Scientist: The target is the glutaredoxin domain-containing protein from Stentor coeruleus, with this sequence: MGCSCSGERGCEEPKDLTEPLFTEIVNSQIEEHEILLYTLAECEKCKKAKNILKQSGVEFEYFDLDKLQDDKKILYTLQKMTNYRKAPYFFYKGTYKGGLHDLEGLIQHGFIK
The starting binder, a nanobody, reads: QVQLQESGGGLVQAGGSLRLSCAASGNTFSNYAMGWYRQAPGKEREFVAGIAKTTILLADSVKGRFTISRDNAKNTVYLQMNSLKPEDTAVYYCAAADRNTFEEYWGQGTQVTVSS

Modelled complex:
Amino acid sequence: MGCSCSGERGCEEPKDLTEPLFTEIVNSQIEEHEILLYTLAECEKCKKAKNILKQSGVEFEYFDLDKLQDDKKILYTLQKMTNYRKAPYFFYKGTYKGGLHDLEGLIQHGFIK
Amino acid sequence: QVQLQESGGGLVQAGGSLRLSCAASGNTFSNYAMGWYRQAPGKEREFVAGIAKTTILLADSVKGRFTISRDNAKNTVYLQMNSLKPEDTAVYYCAAADRNTFEEYWGQGTQVTVSS
């Protein structure tokens, strides 16, 4: 939790927190939702990403990981899947697209309406 | 909340087959990713197979021998175990994880014993 939004030191190599069932859940969510965010509710970049999508009026889904019981396992799953340690995790049409900056770019250029 | 009840375990000779069932009760079954784990005496519980909505994952040690499926109308997940080996001897646990909250639920386990 504490290392996901900032990306600074303090994100050590995770112990084996892998739960294969969580990987299958994330894969199914990515397939089910055209626009999907994994976020931390207290993360400023995550708040901005949600607001951008809400203001655009597009249909999207998000999961606030820091409000879930097993957030460390889920964050580890996302880090392994994306090779990235910072929230938000932005998925579009079944693929990882990055974070806030990448979402801003897609919205600005009209790829998401 | 979901409650899980395994069945179908037992004693089988090597090379044989068993089908485990896990019946789920409670809330909507389709909200859960379902899976099977196993624990042999003196070992850590290990993942065997999982099925979310349409995606399936099998542990390398069981690929080609085990299959997993679900029947949402019956609120049941199945583990078909073929070509069983003594190394498959373990207590097999059904697990469910809510796809929205990631809360985990576990059954009590069913013993599978594979004799040589």
Every structure and every verdict on binding here is computed, and no laboratory measurement of affinity backs any of them. The first variant is G35→K/L57→I. How does it do?

Colleague: Predicted binding is strongly reduced, so the start remains the current lead. Numbering simply runs along each chain. G35 sits in the binder's first loop, CDR1, and only grazes the target's L21. L57, in the second loop, CDR2, packs against the target's P20 and E24. With both changes, the model no longer settles on a trustworthy placement, so new contacts can't be read. Lysine puts a long, charged side chain where there was none, which may be the harder change to absorb, but the pair doesn't separate the two.

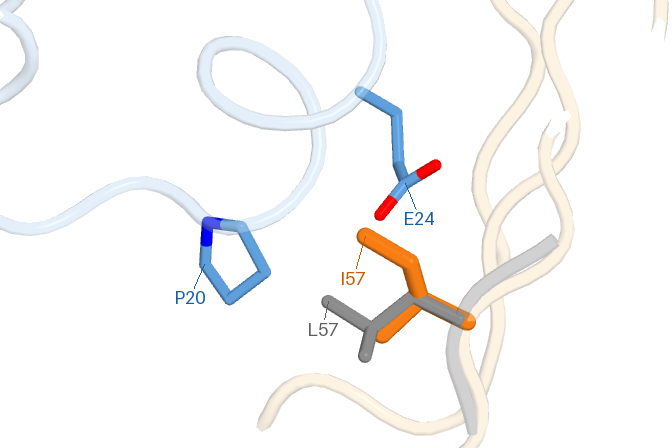
Close-up of L57→I, with the variant laid onto the earlier design's pose: the old side chain is gray, the new one orange, and the target's P20 and E24 blue. The close-ups each come from a single predicted structure, whose polar contacts are dashed; the text goes by what most predictions agree on, which may be fewer bonds.

Scientist: Next is A52→V/F102→S, one change in CDR2 and one in the third loop, CDR3.

Colleague: This is a large predicted loss, and the current lead stands. In the lead, F102 packs on a greasy patch of the target formed by F22, I25, V26, L68 and I74, while A52 rests on the target's E24. The variant's placement is too uncertain to show what replaces those contacts. Serine is small and polar, so it probably can't fill the space of a phenyl ring, though A52→V may contribute too.

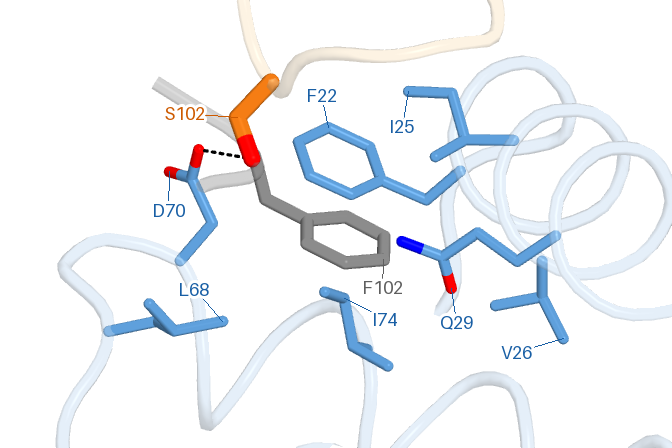
Close-up of F102→S with the target's F22, I25, V26, Q29, L68, D70 and I74.

Scientist: What about G35→T/F102→N?

Colleague: Predicted binding is reduced, plainly rather than drastically, and nothing is carried forward. Again F102 gives up its ring, this time for a polar amide, and again the model offers no dependable pose. Asparagine likely suits that oily patch poorly. G35 has little contact to lose, but threonine adds bulk there, so the blame can't be divided.

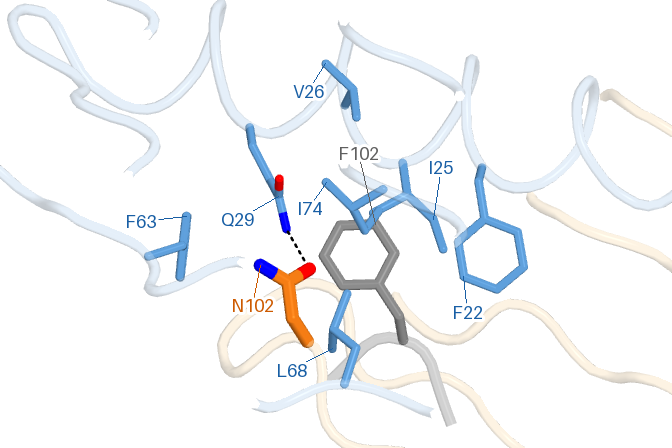
Close-up of F102→N with the target's F22, I25, V26, Q29, F63, L68 and I74.

Scientist: Then F102→T on its own tests that position directly.

Colleague: It does, and the predicted loss is large. The lead keeps F102. With no second change to share the blame, the result points to the phenylalanine itself. Threonine is smaller and has no aromatic ring, so it probably leaves the patch around the target's F22, I25 and I74 underfilled. The computed placement falls apart here as well.

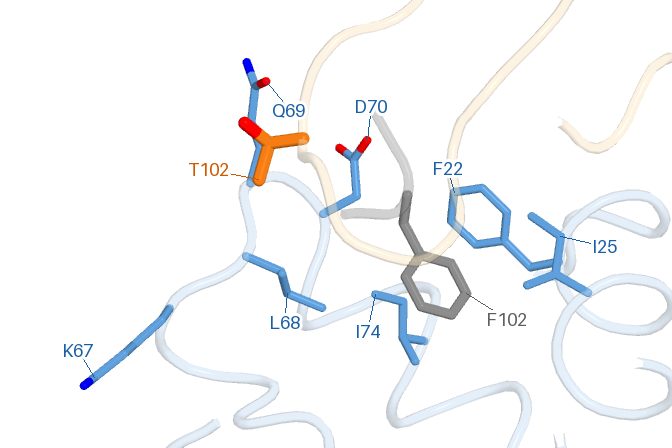
Close-up of F102→T, with the variant laid onto the earlier design's pose, and the target's F22, I25, K67, L68, Q69, D70 and I74.

Scientist: Perhaps a large greasy side chain can stand in. The variant is K53→R/F102→M.

Colleague: Predicted binding is still reduced, and the current lead doesn't change. K53, in CDR2, forms a salt bridge with the target's E32, and arginine keeps that positive charge. Methionine keeps much of the greasiness at 102 but lacks the ring, which may be what matters. That remains an inference, since the two changes come together and the pose is unreliable.

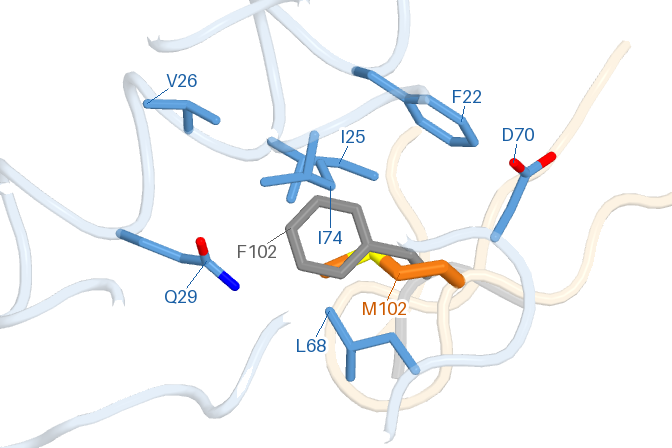
Close-up of F102→M with the target's F22, I25, V26, Q29, L68, D70 and I74.

Scientist: Back to CDR1, with M34→Y alone.

Colleague: The model predicts a large loss, so M34 stays. This residue only brushes the target's L21, which means there is little direct contact to forfeit. Tyrosine is bulkier and carries a hydroxyl, and it may disturb how the loop packs. The contacts themselves don't explain the size of the drop, and the variant finds no settled placement.

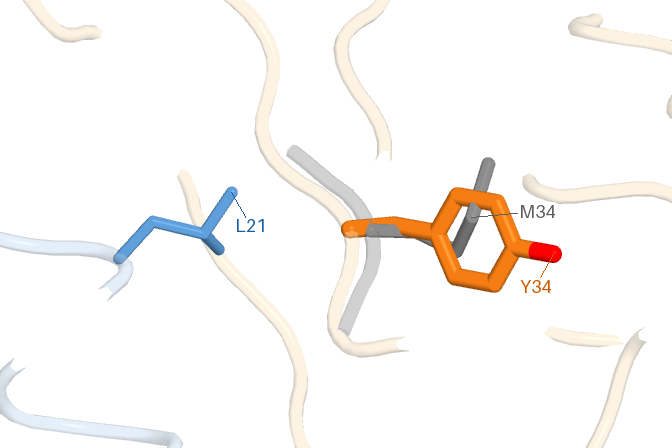
Close-up of M34→Y, with the variant laid onto the earlier design's pose, and the target's L21.

Scientist: And G35→N/K53→L?

Colleague: Predicted binding falls sharply, and neither change is kept. Leucine has no charge, so it can't maintain K53's salt bridge with the target's E32. Meanwhile, asparagine adds a polar side chain at the tight glycine position. Either could hurt, and this pairing doesn't say which does. No pose is firm enough to help.

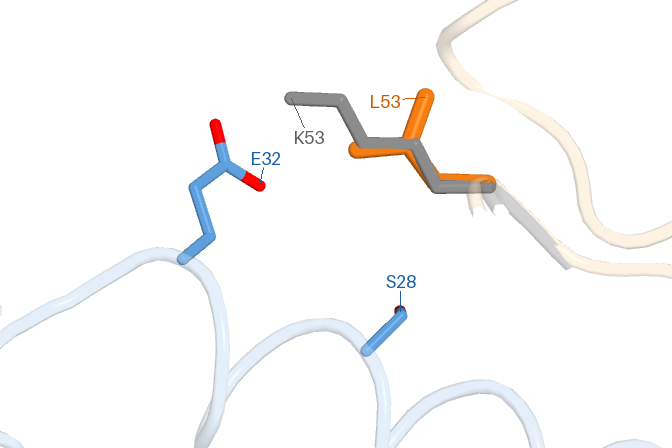
Close-up of K53→L, with the variant laid onto the earlier design's pose, and the target's S28 and E32.

Scientist: The next variant is G35→K/F102→L.

Colleague: A predicted loss, of ordinary size, and the lead is untouched. Leucine is greasy but, like methionine, has no ring to lay against the target's F22 and its neighbours. Lysine at 35 again brings length and charge into a spot that holds only a glycine. The interface isn't confidently modelled, so the shares of blame stay open.

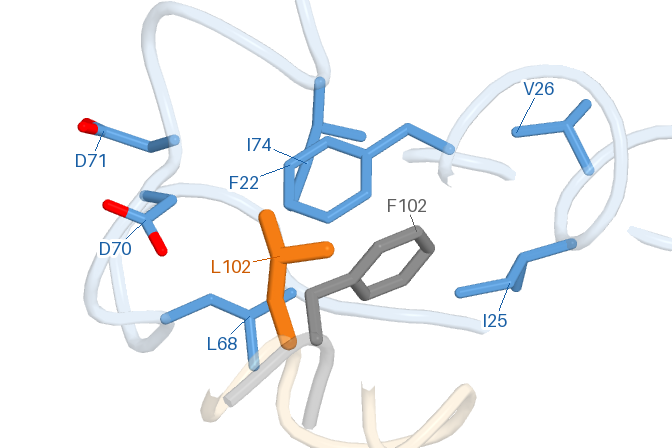
Close-up of F102→L, with the variant laid onto the earlier design's pose, and the target's F22, I25, V26, L68, D70, D71 and I74.

Scientist: Now two neighbours in CDR3: N100→Y/T101→V.

Colleague: Predicted binding is reduced, and both original residues remain. N100 lightly touches the target's Q29, F63 and L68, and T101 only grazes L68. Tyrosine is much larger than asparagine and may crowd this region, but the model gives no clear placement to confirm it, and the valine comes along with it.

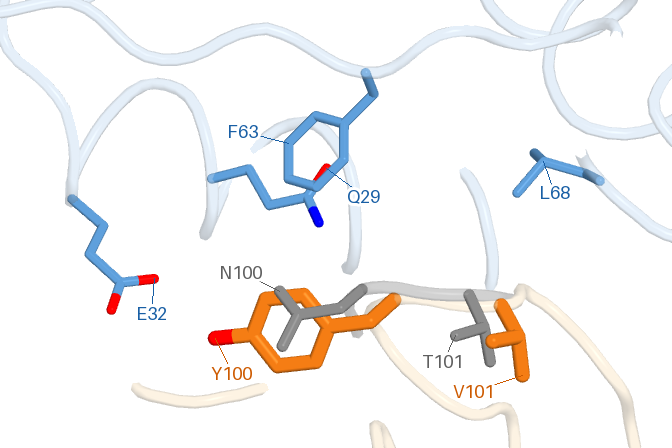
Close-up of N100→Y/T101→V with the target's Q29, E32, F63 and L68.

Scientist: T101→R alone, then.

Colleague: Predicted binding is unchanged, so the lead carries on without this change. The arginine does no more than the threonine did, skimming the target's L68. Elsewhere A97 gains packing on the target's F22 while E104 loses its own packing there. The new charge finds no partner, which probably explains why it brings no benefit.

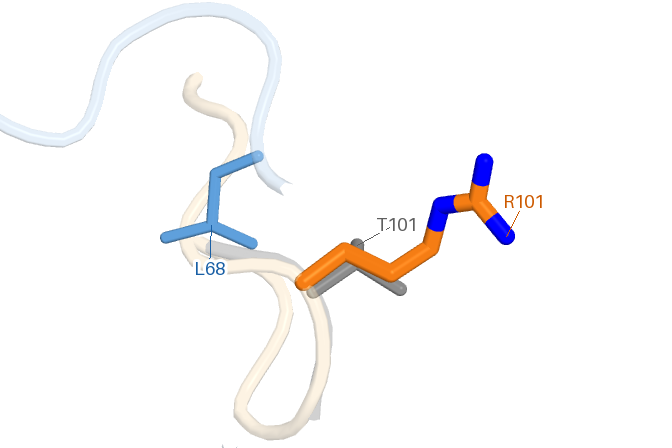
Close-up of T101→R with the target's L68.

Scientist: L57→D/N100→R changes CDR2 and CDR3 together.

Colleague: Predicted binding is improved, and both changes go into the current lead. R100 forms a salt bridge with the target's E61 and packs on F63, where N100 made only light contact. D57 still packs on the target's E24, but it loses P20 and places one negative charge near another. T55 gains a hydrogen bond to the backbone of E24, while F102 lets go of L68. The arginine looks like the likelier source of the gain, though the pair leaves that unproven.

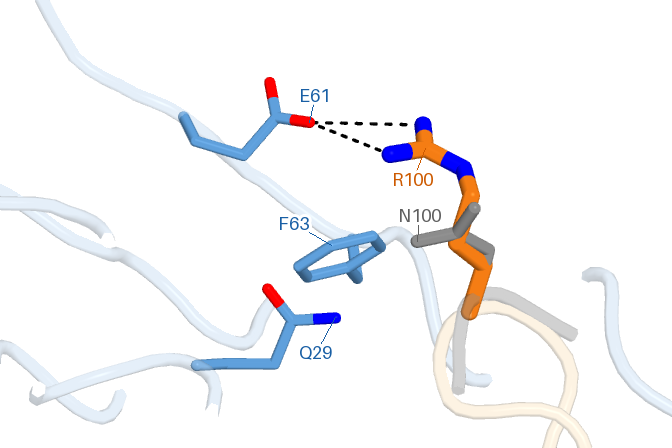
Close-up of N100→R with the target's Q29, E61 and F63.

Scientist: On that new lead, how does A33→S/T54→I fare?

Colleague: It shows a predicted loss, and the lead keeps A33 and T54. A33 packs on the target's L21 and I25, while S33 keeps only I25. T54 hydrogen-bonds to the target's E31, and isoleucine, whose side chain can't do that, merely grazes it. T55 also loses its bond to the backbone of E24 and its packing on N27. Y37 and R45 do gain packing on L17, and F102 regains L68, but the exchange seems unfavourable. Which change costs more is unclear.

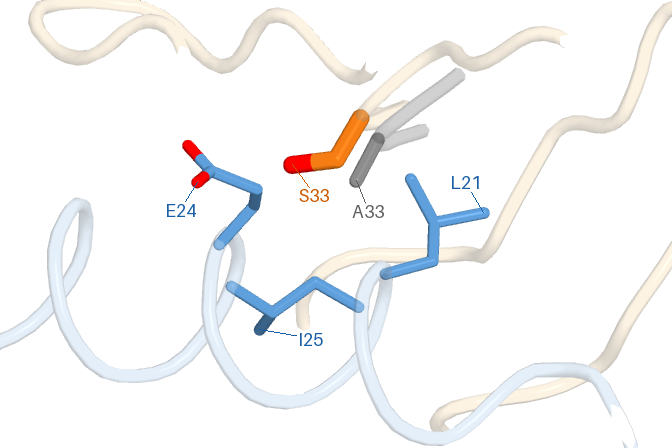
Close-up of A33→S with the target's L21, E24 and I25.

Scientist: Next comes D98→Q/T101→E in CDR3.

Colleague: The predicted loss is large, and neither change is adopted. D98 barely reaches the target's I25, and T101 barely reaches L68, so the known contacts don't account for such a drop. One change removes a negative charge and the other adds one, but with no dependable pose, their separate effects can't be traced.

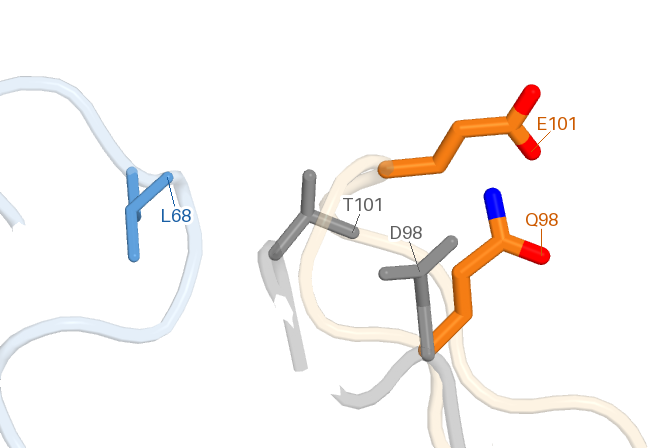
Close-up of D98→Q/T101→E, with the variant laid onto the earlier design's pose, and the target's L68.

Scientist: K53→G/T54→R would give up K53's salt bridge. What happens?

Colleague: Predicted binding is improved, and both changes join the lead alongside D57 and R100. On contacts alone this is surprising. The salt bridge to the target's E32 and T54's hydrogen bond to E31 both disappear, with G53 lightly touching S28 and R54 lightly touching E31. T55 loses its hydrogen bonds to E24, and F47 trades P20 for E24. In return, Y37 packs on P20 and hydrogen-bonds to the backbone of L21. A positive charge near acidic E31 and E32 may help, but the contacts don't fully explain the gain.

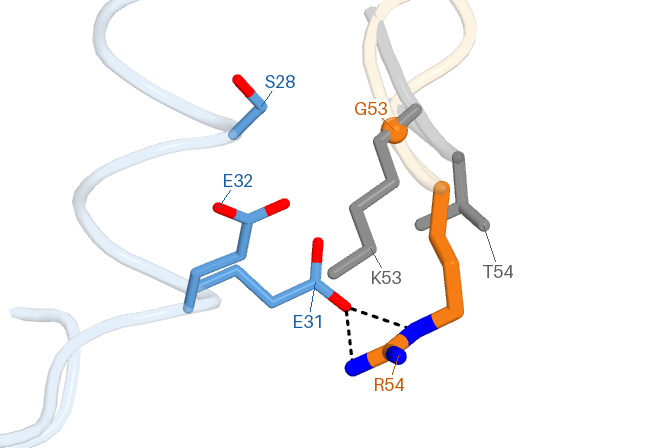
Close-up of K53→G/T54→R with the target's S28, E31 and E32.

Scientist: And A95→G/T101→L?

Colleague: Predicted binding drops heavily, so the current lead holds. A95 touches the target's P20 and L21 lightly, and G95 only L21. L101 still just grazes L68, despite being greasier. Larger differences appear nearby: F102 loses V26 and W106 loses P20, while A97 gains L21. Glycine makes a chain more flexible, which might loosen CDR3, but the two changes aren't separated.

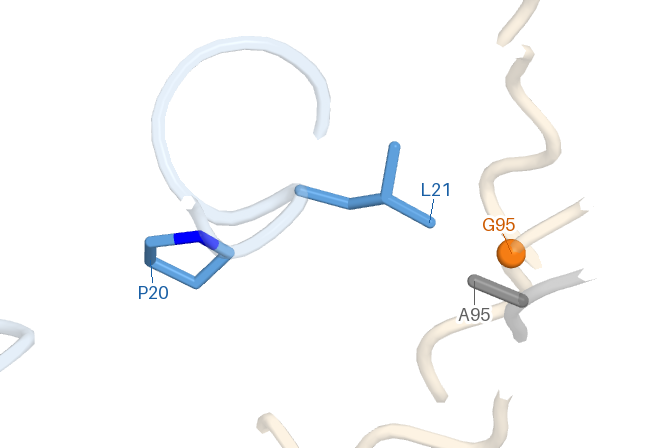
Close-up of A95→G with the target's P20 and L21.

Scientist: F102→V revisits the aromatic position, alone and on the improved lead.

Colleague: A large predicted loss, and F102 stays. This time the pose can be read. Valine still packs on the target's F22, L68 and I74 and picks up D70, but it loses I25 and V26. Y37 also drops its packing on P20 and its hydrogen bond to the backbone of L21. Gains by F47 on P20, T55 on E24 and E103 on Q69 don't make up for it. Valine is probably too small, and it has no ring.

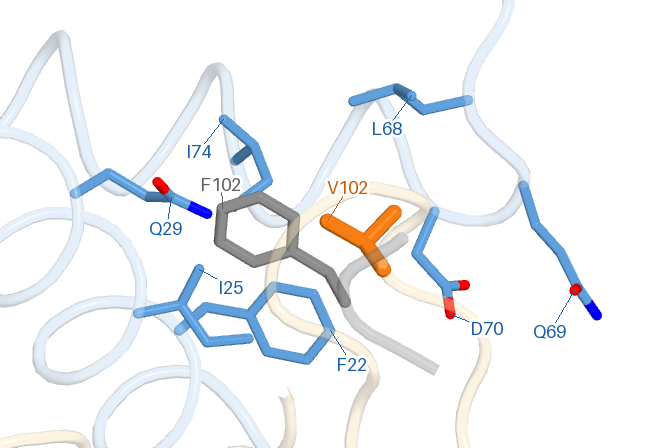
Close-up of F102→V with the target's F22, I25, Q29, L68, Q69, D70 and I74.

Scientist: What does A96→P do?

Colleague: It brings a steep predicted loss, and A96 is retained. The alanine barely touches the target's L21, so lost contact is an unlikely cause. Proline restricts the backbone, and that may keep CDR3 from taking the shape it needs. The computed complex has no settled arrangement to examine.

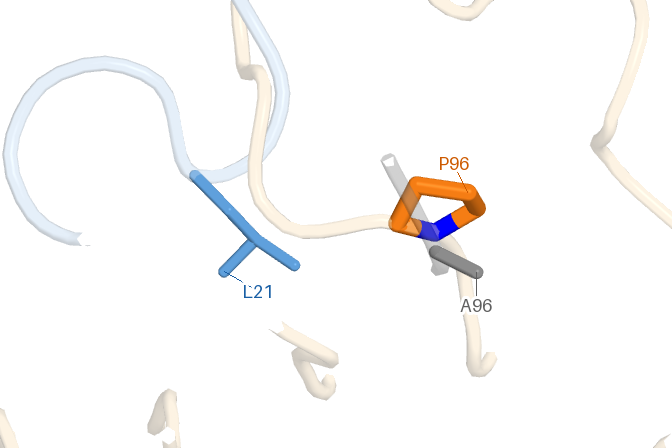
Close-up of A96→P, with the variant laid onto the earlier design's pose, and the target's L21.

Scientist: E104→T removes a charge at the far end of CDR3. Does that help or hurt?

Colleague: Predicted binding is greatly improved, and T104 enters the lead with D57, R100, G53 and R54. E104 packs on the target's P20 and has a salt bridge with K73, but it also sits near D70, which is negative too. T104 just skims F22. Relief from that repulsion is a reasonable explanation, and it would have to outweigh the lost salt bridge. Y37 moves its contacts to L17, including a hydrogen bond to that residue's backbone, and F47 packs on P20, while A33 loses L21.

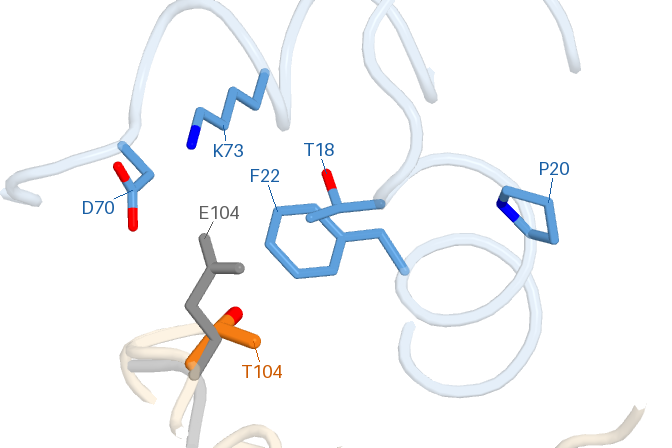
Close-up of E104→T with the target's T18, P20, F22, D70 and K73.

Scientist: Last, G35→W alone.

Colleague: The predicted loss is large, and G35 stays. Yet W35 packs on the target's L21, E24 and I25, where glycine only grazed L21. R99 also gains S28, and F102 gains L68. Against that, A33 loses I25, F47 loses P20 and A97 loses L21. Tryptophan is probably too bulky here, pushing useful neighbours away even as it makes contacts of its own.

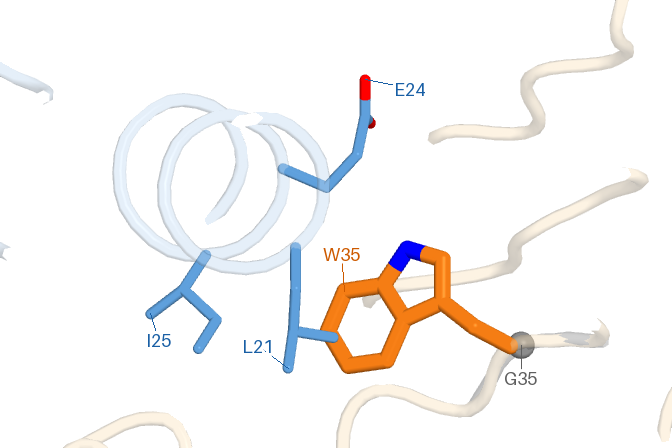
Close-up of G35→W, with the old binder laid onto the new pose, and the target's L21, E24 and I25.

Scientist: So which design finishes as the overall best?

Colleague: The one carrying K53→G, T54→R, L57→D, N100→R and E104→T, with a large predicted gain over the start and a confidently modelled interface: QVQLQESGGGLVQAGGSLRLSCAASGNTFSNYAMGWYRQAPGKEREFVAGIAGRTIDLADSVKGRFTISRDNAKNTVYLQMNSLKPEDTAVYYCAAADRRTFETYWGQGTQVTVSS

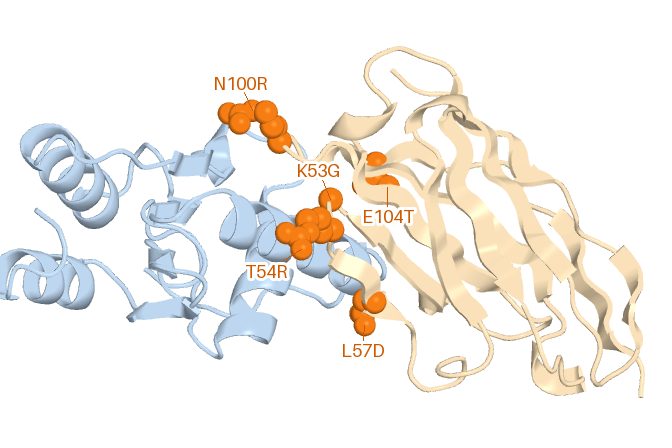
The whole final complex, with the target pale blue, the binder pale orange, and the side chains that differ from the start shown as orange spheres.

Scientist: What does this target want from a binder?

Colleague: Above all, the predictions favor phenylalanine at 102, set against the target's F22, I25, V26 and I74. All six replacements tried there come with a loss, and threonine and valine lose on their own. Greasiness alone doesn't seem to be enough; a ring appears to matter.

Around that anchor, the target is rich in acid, so positive charge often fits. R99, never altered here, has a salt bridge with E32, and R100 has one with E61. R100 arrives with D57, though, so its own share is unproven, and D57 beside E24 shows that a nearby like charge isn't always disqualifying. At 53 and 54, glycine and arginine are favored as a pair. Charge alone is no guarantee: R101 finds no partner and changes nothing.

At 104, the predictions favor uncharged threonine over glutamate near D70, the clearest single gain. Y37, F47 and W106 supply aromatic contacts along L17 and P20.

The tight spots need restraint. Keep glycine at 35: tryptophan fails alone, and lysine, threonine and asparagine appear only in losing pairs. Keep methionine at 34 rather than tyrosine, and avoid proline at 96. A95 and A33 are also best left alone, with more doubt, since their changes were tested only in company. The broader lesson is that a new contact counts only if the neighbours keep theirs, and all of this still awaits measurement.